Researcher: The starting design is a nanobody against a bacterial anti-sigma factor antagonist.

Target sequence: MAAKSGIKIKVKKKGEISIVEIDGAIKSGMEFDLADELESCMHEAKVPKIIVDMKKVPFINSAALGILLNIYKEIERRNGRFGLCAISSDVDHLLEITKLGSVFDIYKNQDDALDSIAD

Starting nanobody: EVQLVESGGGLVQPGRSLTLSCAASGFVFRHANMGWYRQAPGKQRELVAAIILGGTKYADSVKGRFTISRDNAKNSIYLQMNSLRPEDTALYYCARIKILFPGEERHYWGQGTQVTVSS

Modelled complex:
């Protein structure tokens, strides 16, 4: 039953911006729930603006990182904005070894991300 | 708010040295590709030096004279310019360089700092 709890995903709106707050480690199988939610947010607007708050995400697997990259690329194609904020040291390390840290827009917290994306 | 603030420009005599600084804020700096570009009157903006994926790249015209460096603790990059020539006169820009795919670069620019090399 604990494994079925998985991750919790809460979506908030601030103007045109979707703030996706994730609670929990993103382990095998959970990346599909993440993908579904991000795809939903992305298709709500022609010019999507999404912030993924990872403050409560201690770990992310490589499949989920690939999903984030694919969502990012599609949002960029639509001239939208996609940002990650409040990443843990373990997630930060994964971004370093995969060389994907320079691709994503990464912010300290939601406020910094909002200040950048709302501009 | 994402900001890149250049400083250290000025009027110097040929053969002298100058150090430019760029302070970054509003994003997680340590993963970002960064560089210095310059634009002389009547010319297109050109790369001077960059730190991309942990490596350095220099324009042929400045190799051996200019050195780019990075201090992640201070969220800053620097350009040490030695043996300055009148041809180095330009408005110097700090840039964040985002590379999604080969040939697909996006730049985020600072306001620039003027360097004038004249007797």
């Amino acid at each position: 039953m604990a494994a079925k709890s998985g991750i919790k995903i809460k979506v908030k709106k601030k103007g045109e911006i979707s703030i996706v707050e994730i609670d929990g480690a993103i382990k095998s199988g959970m990346e599909f729930d993440l993908a579904d939610e991000l795809e939903s947010c992305m298709h709500e607007a022609k010019v999507p603006k999404i912030i993924v708050d990872m403050k409560k995400v201690p770990f992310i697997n490589s499949a989920a990182l690939g999903i984030l990259l694919n969502i990012y690329k599609e949002i960029e194609r639509r001239n939208g904005r996609f940002g990650l904020c409040a990443i843990s040291s373990d997630v930060d390390h994964l971004l370093e070894i995969t060389k994907l840290g320079s691709v994503f827009d990464i912010y300290k917290n939601q406020d910094d991300a909002l200040d950048s994306i709302a501009d | 708010e994402v900001q890149l603030v250049e400083s250290g420009g000025g009027l110097v005599q040929p053969g002298r040295s100058l150090t430019l600084s760029c302070a970054a804020s509003g994003f997680v700096f340590r993963h970002a590709n960064m560089g210095w570009y310059r634009q002389a009157p009547g010319k297109q903006r050109e790369l001077v030096a960059a730190i991309i994926l942990g490596g350095t790249k220099y324009a042929d015209s400045v190799k051996g004279r200019f050195t780019i460096s990075r201090d992640n603790a201070k969220n800053s990059i620097y350009l040490q310019m030695n043996s300055l020539r009148p041809e180095d006169t330009a408005l110097y820009y700090c840039a964040r360089i985002k590379i999604l795919f080969p040939g697909e670069e996006r730049h985020y620019w600072g306001q620039g700092t003027q360097v004038t090399v004249s007797s």

How does it sit on the target?

Modeller: All structures and outcomes here come from computation, with none measured experimentally. Numbering runs sequentially along each chain, without an antibody scheme.

In the binder's CDR1, Phe27 and Val28 rest against target Tyr107, and Val28 pairs its backbone with that of target Ile106. Binder Arg30 forms salt bridges with target Asp92 and Glu96, while its neighbour His31 hydrogen-bonds to Asp92. In CDR3, Arg96 and Lys98 share the charge of target Asp105. The same loop's Leu100, Phe101 and Arg106 meet a target helix at Tyr72, Lys73 and Glu76, respectively.

Researcher: What does L53N in CDR2 do?

Modeller: The modelled interface improves, and L53N joins the baseline. Leucine only grazes Lys99 and Ser102 in a target loop, whereas asparagine hydrogen-bonds to Ser102. An amide probably suits this polar spot better than a hydrocarbon with little to pack against.

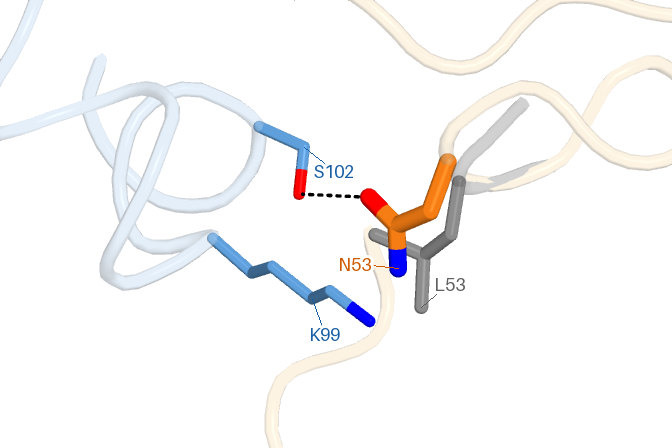
L53N is shown with the old side chain in gray, the new one in orange, and target Lys99 and Ser102 in blue. Throughout, dashed lines are the polar contacts of just the one model drawn; the text counts only contacts that most of the models share.

Researcher: How does F27Y in CDR1 compare?

Modeller: The modelled interface deteriorates, so Phe27 stays. Either ring lies against target Tyr107, and binder Glu1 gains a contact with target Asp119. These contacts leave the cost of the added hydroxyl unexplained.

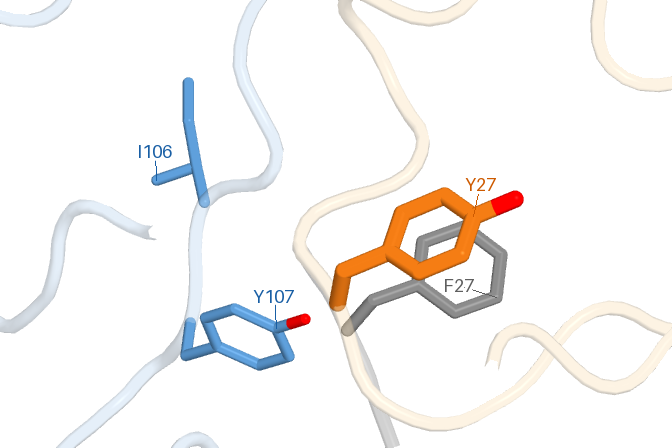
F27Y is shown with target Ile106 and Tyr107.

Researcher: And H31Y, in the same loop?

Modeller: The modelled interface deteriorates sharply, and His31 is kept. Besides bonding to target Asp92, the histidine nestles among Leu95, Glu96, Gly101 and Ile106. The tyrosine variant cannot be placed reliably, so its contacts are unknown, but the longer side chain may not fit this niche.

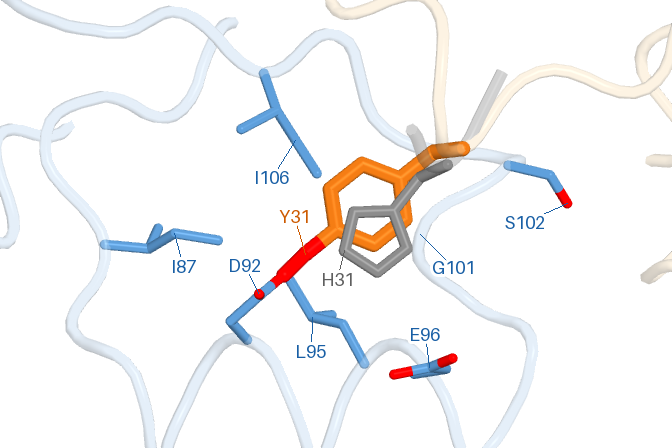
H31Y is shown amid target residues including Asp92, Leu95, Glu96 and Ile106.

Researcher: What happens next door with R30H?

Modeller: This replacement improves the modelled interface and is carried forward with L53N. Arginine's salt bridges to target Asp92 and Glu96 disappear, while histidine stays against Asp92 and hydrogen-bonds to it. A compact ring may meet this helix at less cost than a long, flexible chain that must be held in place.

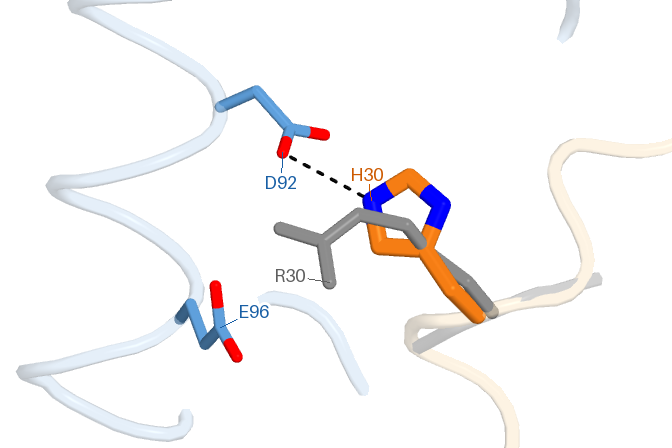
R30H is shown with target Asp92 and Glu96.

Researcher: Back at position 31, what about H31T?

Modeller: The modelled interface deteriorates greatly, leaving the baseline as it is. No dependable pose emerges. Threonine can form hydrogen bonds, but it is probably too short to reproduce both histidine's bond to target Asp92 and the surrounding packing.

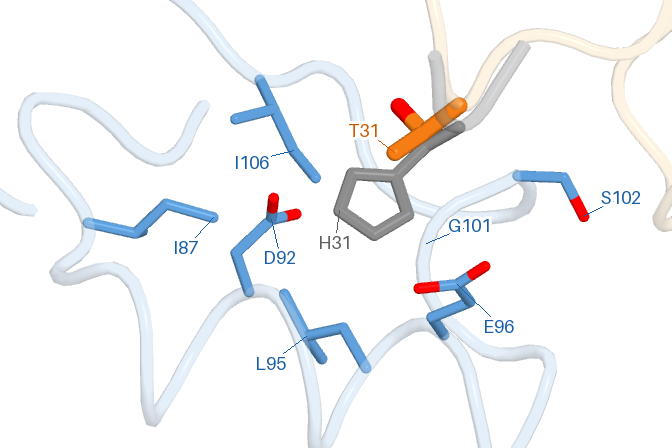
H31T is shown amid target residues including Asp92, Leu95, Gly101 and Ile106.

Researcher: How does G26E in CDR1 fare?

Modeller: It brings a large deterioration in the modelled interface, so Gly26 remains. Glycine brushes target Tyr107 and Asp112, and glutamate extends that faint contact to Asp115 and Ser116. Placing a negative charge near two aspartates may be unfavorable, or the loop may need glycine's backbone freedom.

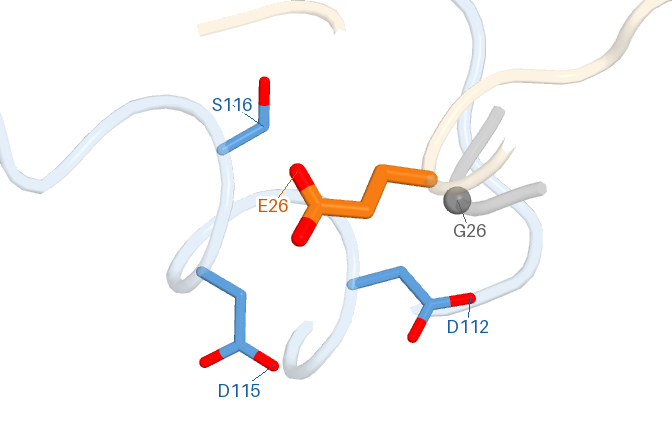
G26E is shown with target Asp112, Asp115 and Ser116.

Researcher: What does the V28T trial show?

Modeller: The modelled interface deteriorates severely, and Val28 is retained. Valine lies against target Ile106 and Tyr107 while making its backbone hydrogen bond to Ile106. With threonine, the binder's placement is uncertain. The two side chains have similar shapes, which suggests that exchanging a methyl for a hydroxyl is costly against this nonpolar patch.

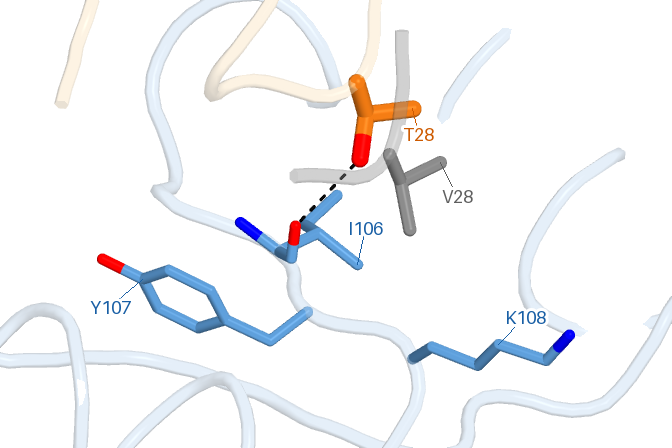
V28T is shown with target Ile106, Tyr107 and Lys108.

Researcher: And F27I?

Modeller: With isoleucine the modelled interface deteriorates, so the baseline keeps Phe27. Contact with target Tyr107 persists. Binder Glu1 and Lys98 gain hydrogen bonds to the backbones of target Ser116 and Val103, respectively, but binder Asn53 loses its bond to target Ser102. Taken with F27Y, this suggests that a plain aromatic ring is the best partner of the three for Tyr107.

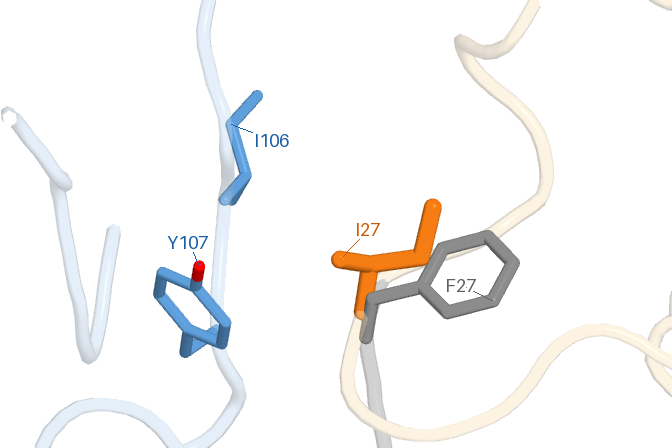
F27I is shown with target Ile106 and Tyr107.

Researcher: Turning to CDR3, what does R106Y do?

Modeller: The modelled interface improves, and the baseline now carries R30H/L53N/R106Y. Arginine's salt bridge with target Glu76 is lost, and tyrosine finds no lasting partner on the target. However, binder Leu100 now reaches target Lys73, and binder Phe101 reaches Glu76. The benefit may therefore be indirect, with the loop settling more closely against the helix.

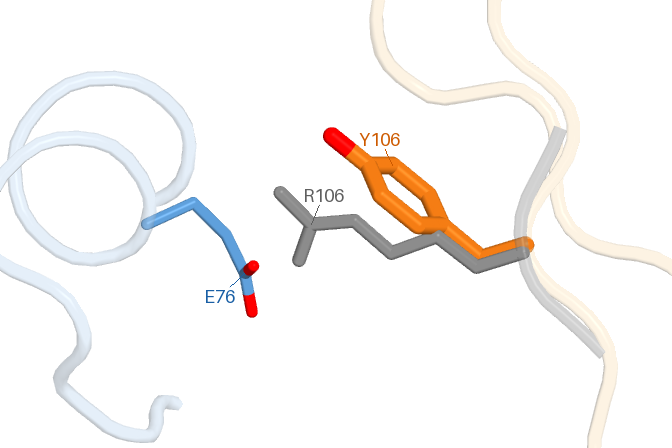
R106Y is shown with target Glu76.

Researcher: What about L100F in that loop?

Modeller: The modelled interface deteriorates markedly, and the replacement is dropped. Leucine sits against target Tyr72, Lys73 and Glu76. Phenylalanine exchanges Glu76 for Val103, and the whole binder shifts. New hydrogen bonds link binder Gly26 to target Arg81 and binder Asn33 to target Ser102, and binder Lys98 forms a salt bridge with Glu76.

Meanwhile, CDR1 loses Phe27's packing against target Tyr107, Val28's backbone bond to target Ile106 and His30's bond to target Asp92. The bulkier ring seems to lever CDR1 out of position.

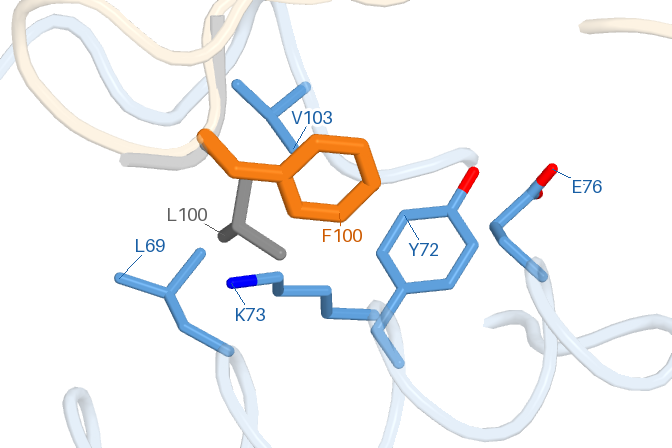
L100F is shown with the old binder laid onto the new pose, beside target Leu69, Tyr72, Lys73, Glu76 and Val103.

Researcher: How does R96S, also in CDR3, compare?

Modeller: The modelled interface is essentially unchanged, and Arg96 stays in the baseline. Arginine forms a salt bridge with target Asp105 and a hydrogen bond to the backbone of target Phe104, while serine makes no persistent contact. Binder Lys98 picks up a bond to that backbone and gives up the one to target Tyr72, which may partly compensate.

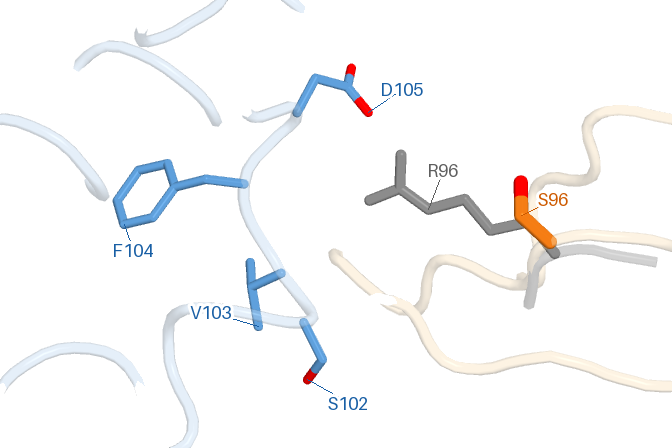
R96S is shown with target Ser102, Val103, Phe104 and Asp105.

Researcher: What is the outcome of L100M?

Modeller: There is a steep deterioration in the modelled interface, so Leu100 stays. Methionine touches the same target residues, Tyr72, Lys73 and Glu76, although binder Phe101 loses contact with Glu76. That small difference hardly explains so large an effect. Leucine's compact, branched shape may seat the loop better than either a flexible chain or a ring.

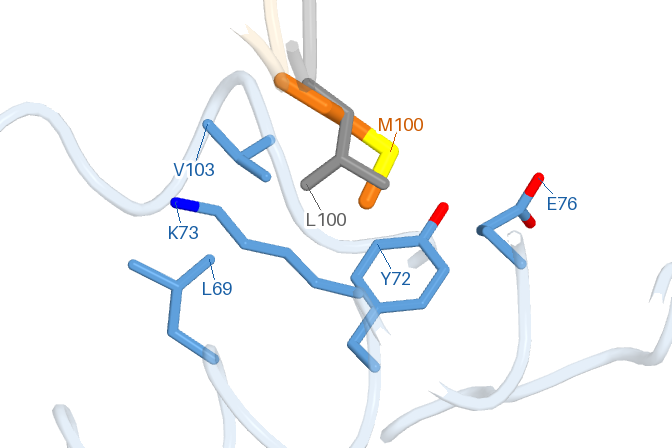
L100M is shown with target Leu69, Tyr72, Lys73, Glu76 and Val103.

Researcher: Returning to CDR2, what about N53W?

Modeller: The modelled interface deteriorates greatly, and Asn53 is kept. In the baseline it leans on target Lys99 and hydrogen-bonds to Ser102. Tryptophan yields no trustworthy pose, perhaps because its large ring system cannot take the amide's place against this loop.

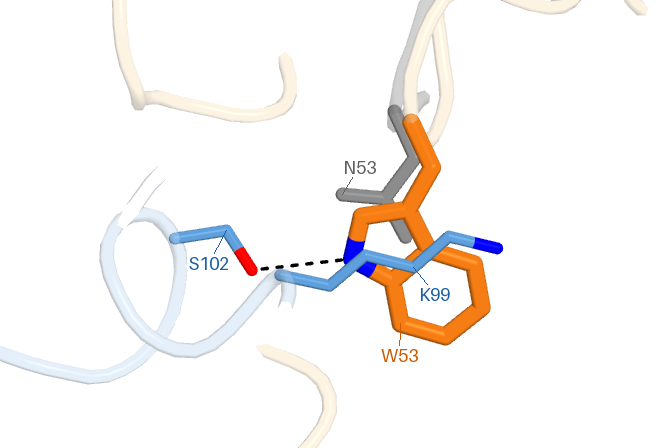
N53W is shown with target Lys99 and Ser102.

Researcher: And N53S?

Modeller: Serine also makes the modelled interface deteriorate sharply and is not adopted. It preserves the contact with target Lys99 but loses the bond to Ser102, presumably for lack of reach. Alongside leucine and tryptophan, this points to a need for both the length and the polarity of asparagine.

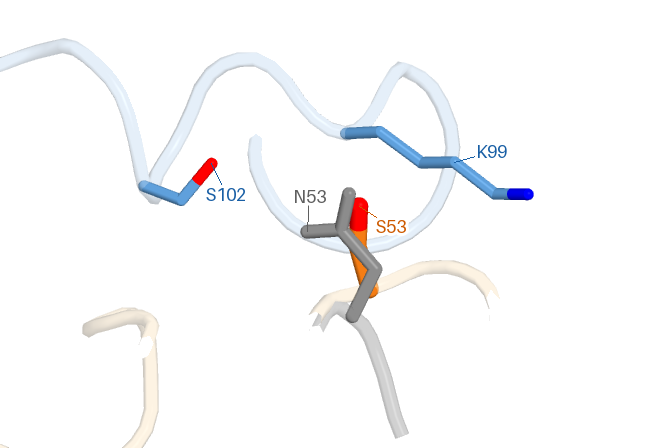
N53S is shown with target Lys99 and Ser102.

Researcher: What does H31W do in CDR1?

Modeller: The modelled interface deteriorates heavily, so His31 remains. The variant has no reliable placement to compare with histidine's bond to target Asp92 and its close packing. Since tyrosine, threonine and tryptophan all fare poorly, the niche appears selective for both size and hydrogen-bond geometry.

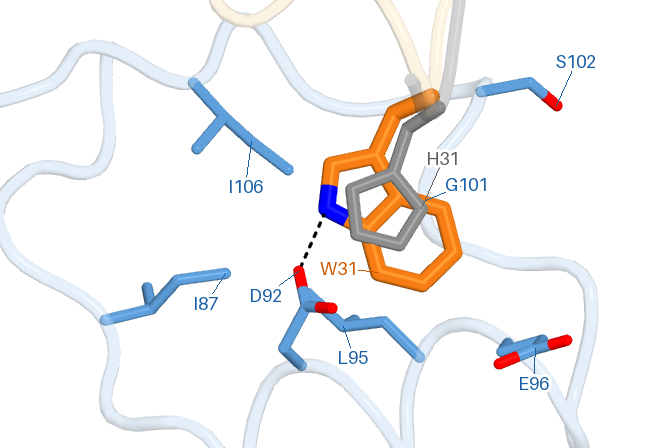
H31W is shown amid target residues including Asp92, Leu95, Glu96 and Gly101.

Researcher: How does R96H in CDR3 fare?

Modeller: The modelled interface deteriorates by a wide margin, and Arg96 is retained. Like serine, histidine loses the links to target Phe104 and Asp105. Binder Lys98 again trades its bond to target Tyr72 for backbone bonding, here to Val103 and Phe104. In addition, binder Asn53 comes away from target Lys99, and binder Leu100 from target Lys73. Because serine is tolerated, the likelier cause is the ring disturbing nearby packing, rather than the missing salt bridge.

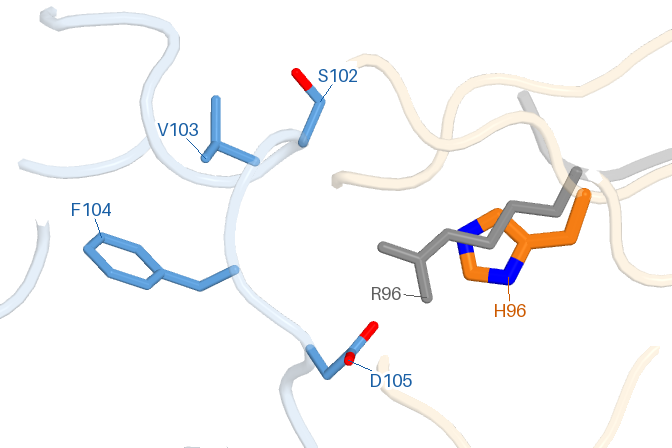
R96H is shown with target Ser102, Val103, Phe104 and Asp105.

Researcher: Which design comes out best overall?

Modeller: It is R30H/L53N/R106Y, whose modelled interface is greatly improved over the start and is predicted with confidence.

Its sequence is: EVQLVESGGGLVQPGRSLTLSCAASGFVFHHANMGWYRQAPGKQRELVAAIINGGTKYADSVKGRFTISRDNAKNSIYLQMNSLRPEDTALYYCARIKILFPGEEYHYWGQGTQVTVSS

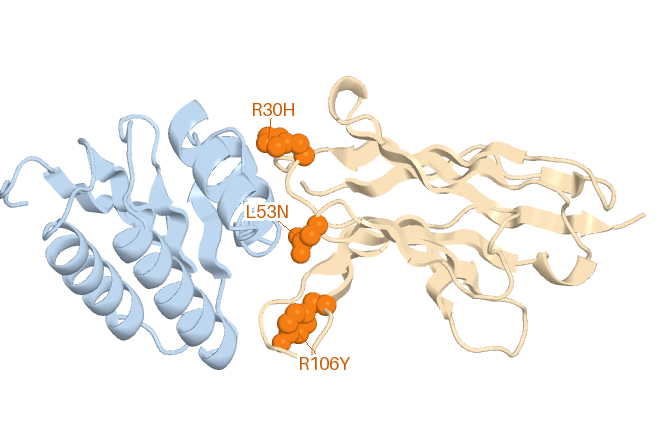
The whole final complex is shown with the target in pale blue, the binder in pale orange and the side chains of R30H/L53N/R106Y as orange spheres.

Researcher: What does this target want from a binder?

Modeller: In CDR1, the predictions favor nonpolar Phe27 and Val28 against target Tyr107, with Val28 backbone-paired to target Ile106, and histidines at 30 and 31 bonding to target Asp92. In CDR2, they favor an amide at 53 that reaches target Ser102.

In CDR3, they favor Leu100 against target Tyr72, Lys73 and Glu76. Binder Phe101 lies along the same helix and binder Lys98 links target Tyr72 and Asp105, though neither is varied here. Tyrosine is preferred to arginine at binder position 106, apparently indirectly, and position 96 accepts arginine or serine.

On the binder, the predictions disfavor larger rings at 31, 53 and 100, shorter side chains at 31 and 53, glutamate at 26, tyrosine or isoleucine at 27, threonine at 28, histidine at 96 and methionine at 100. Overall, they favor close fit and well-placed hydrogen bonds over keeping every salt bridge.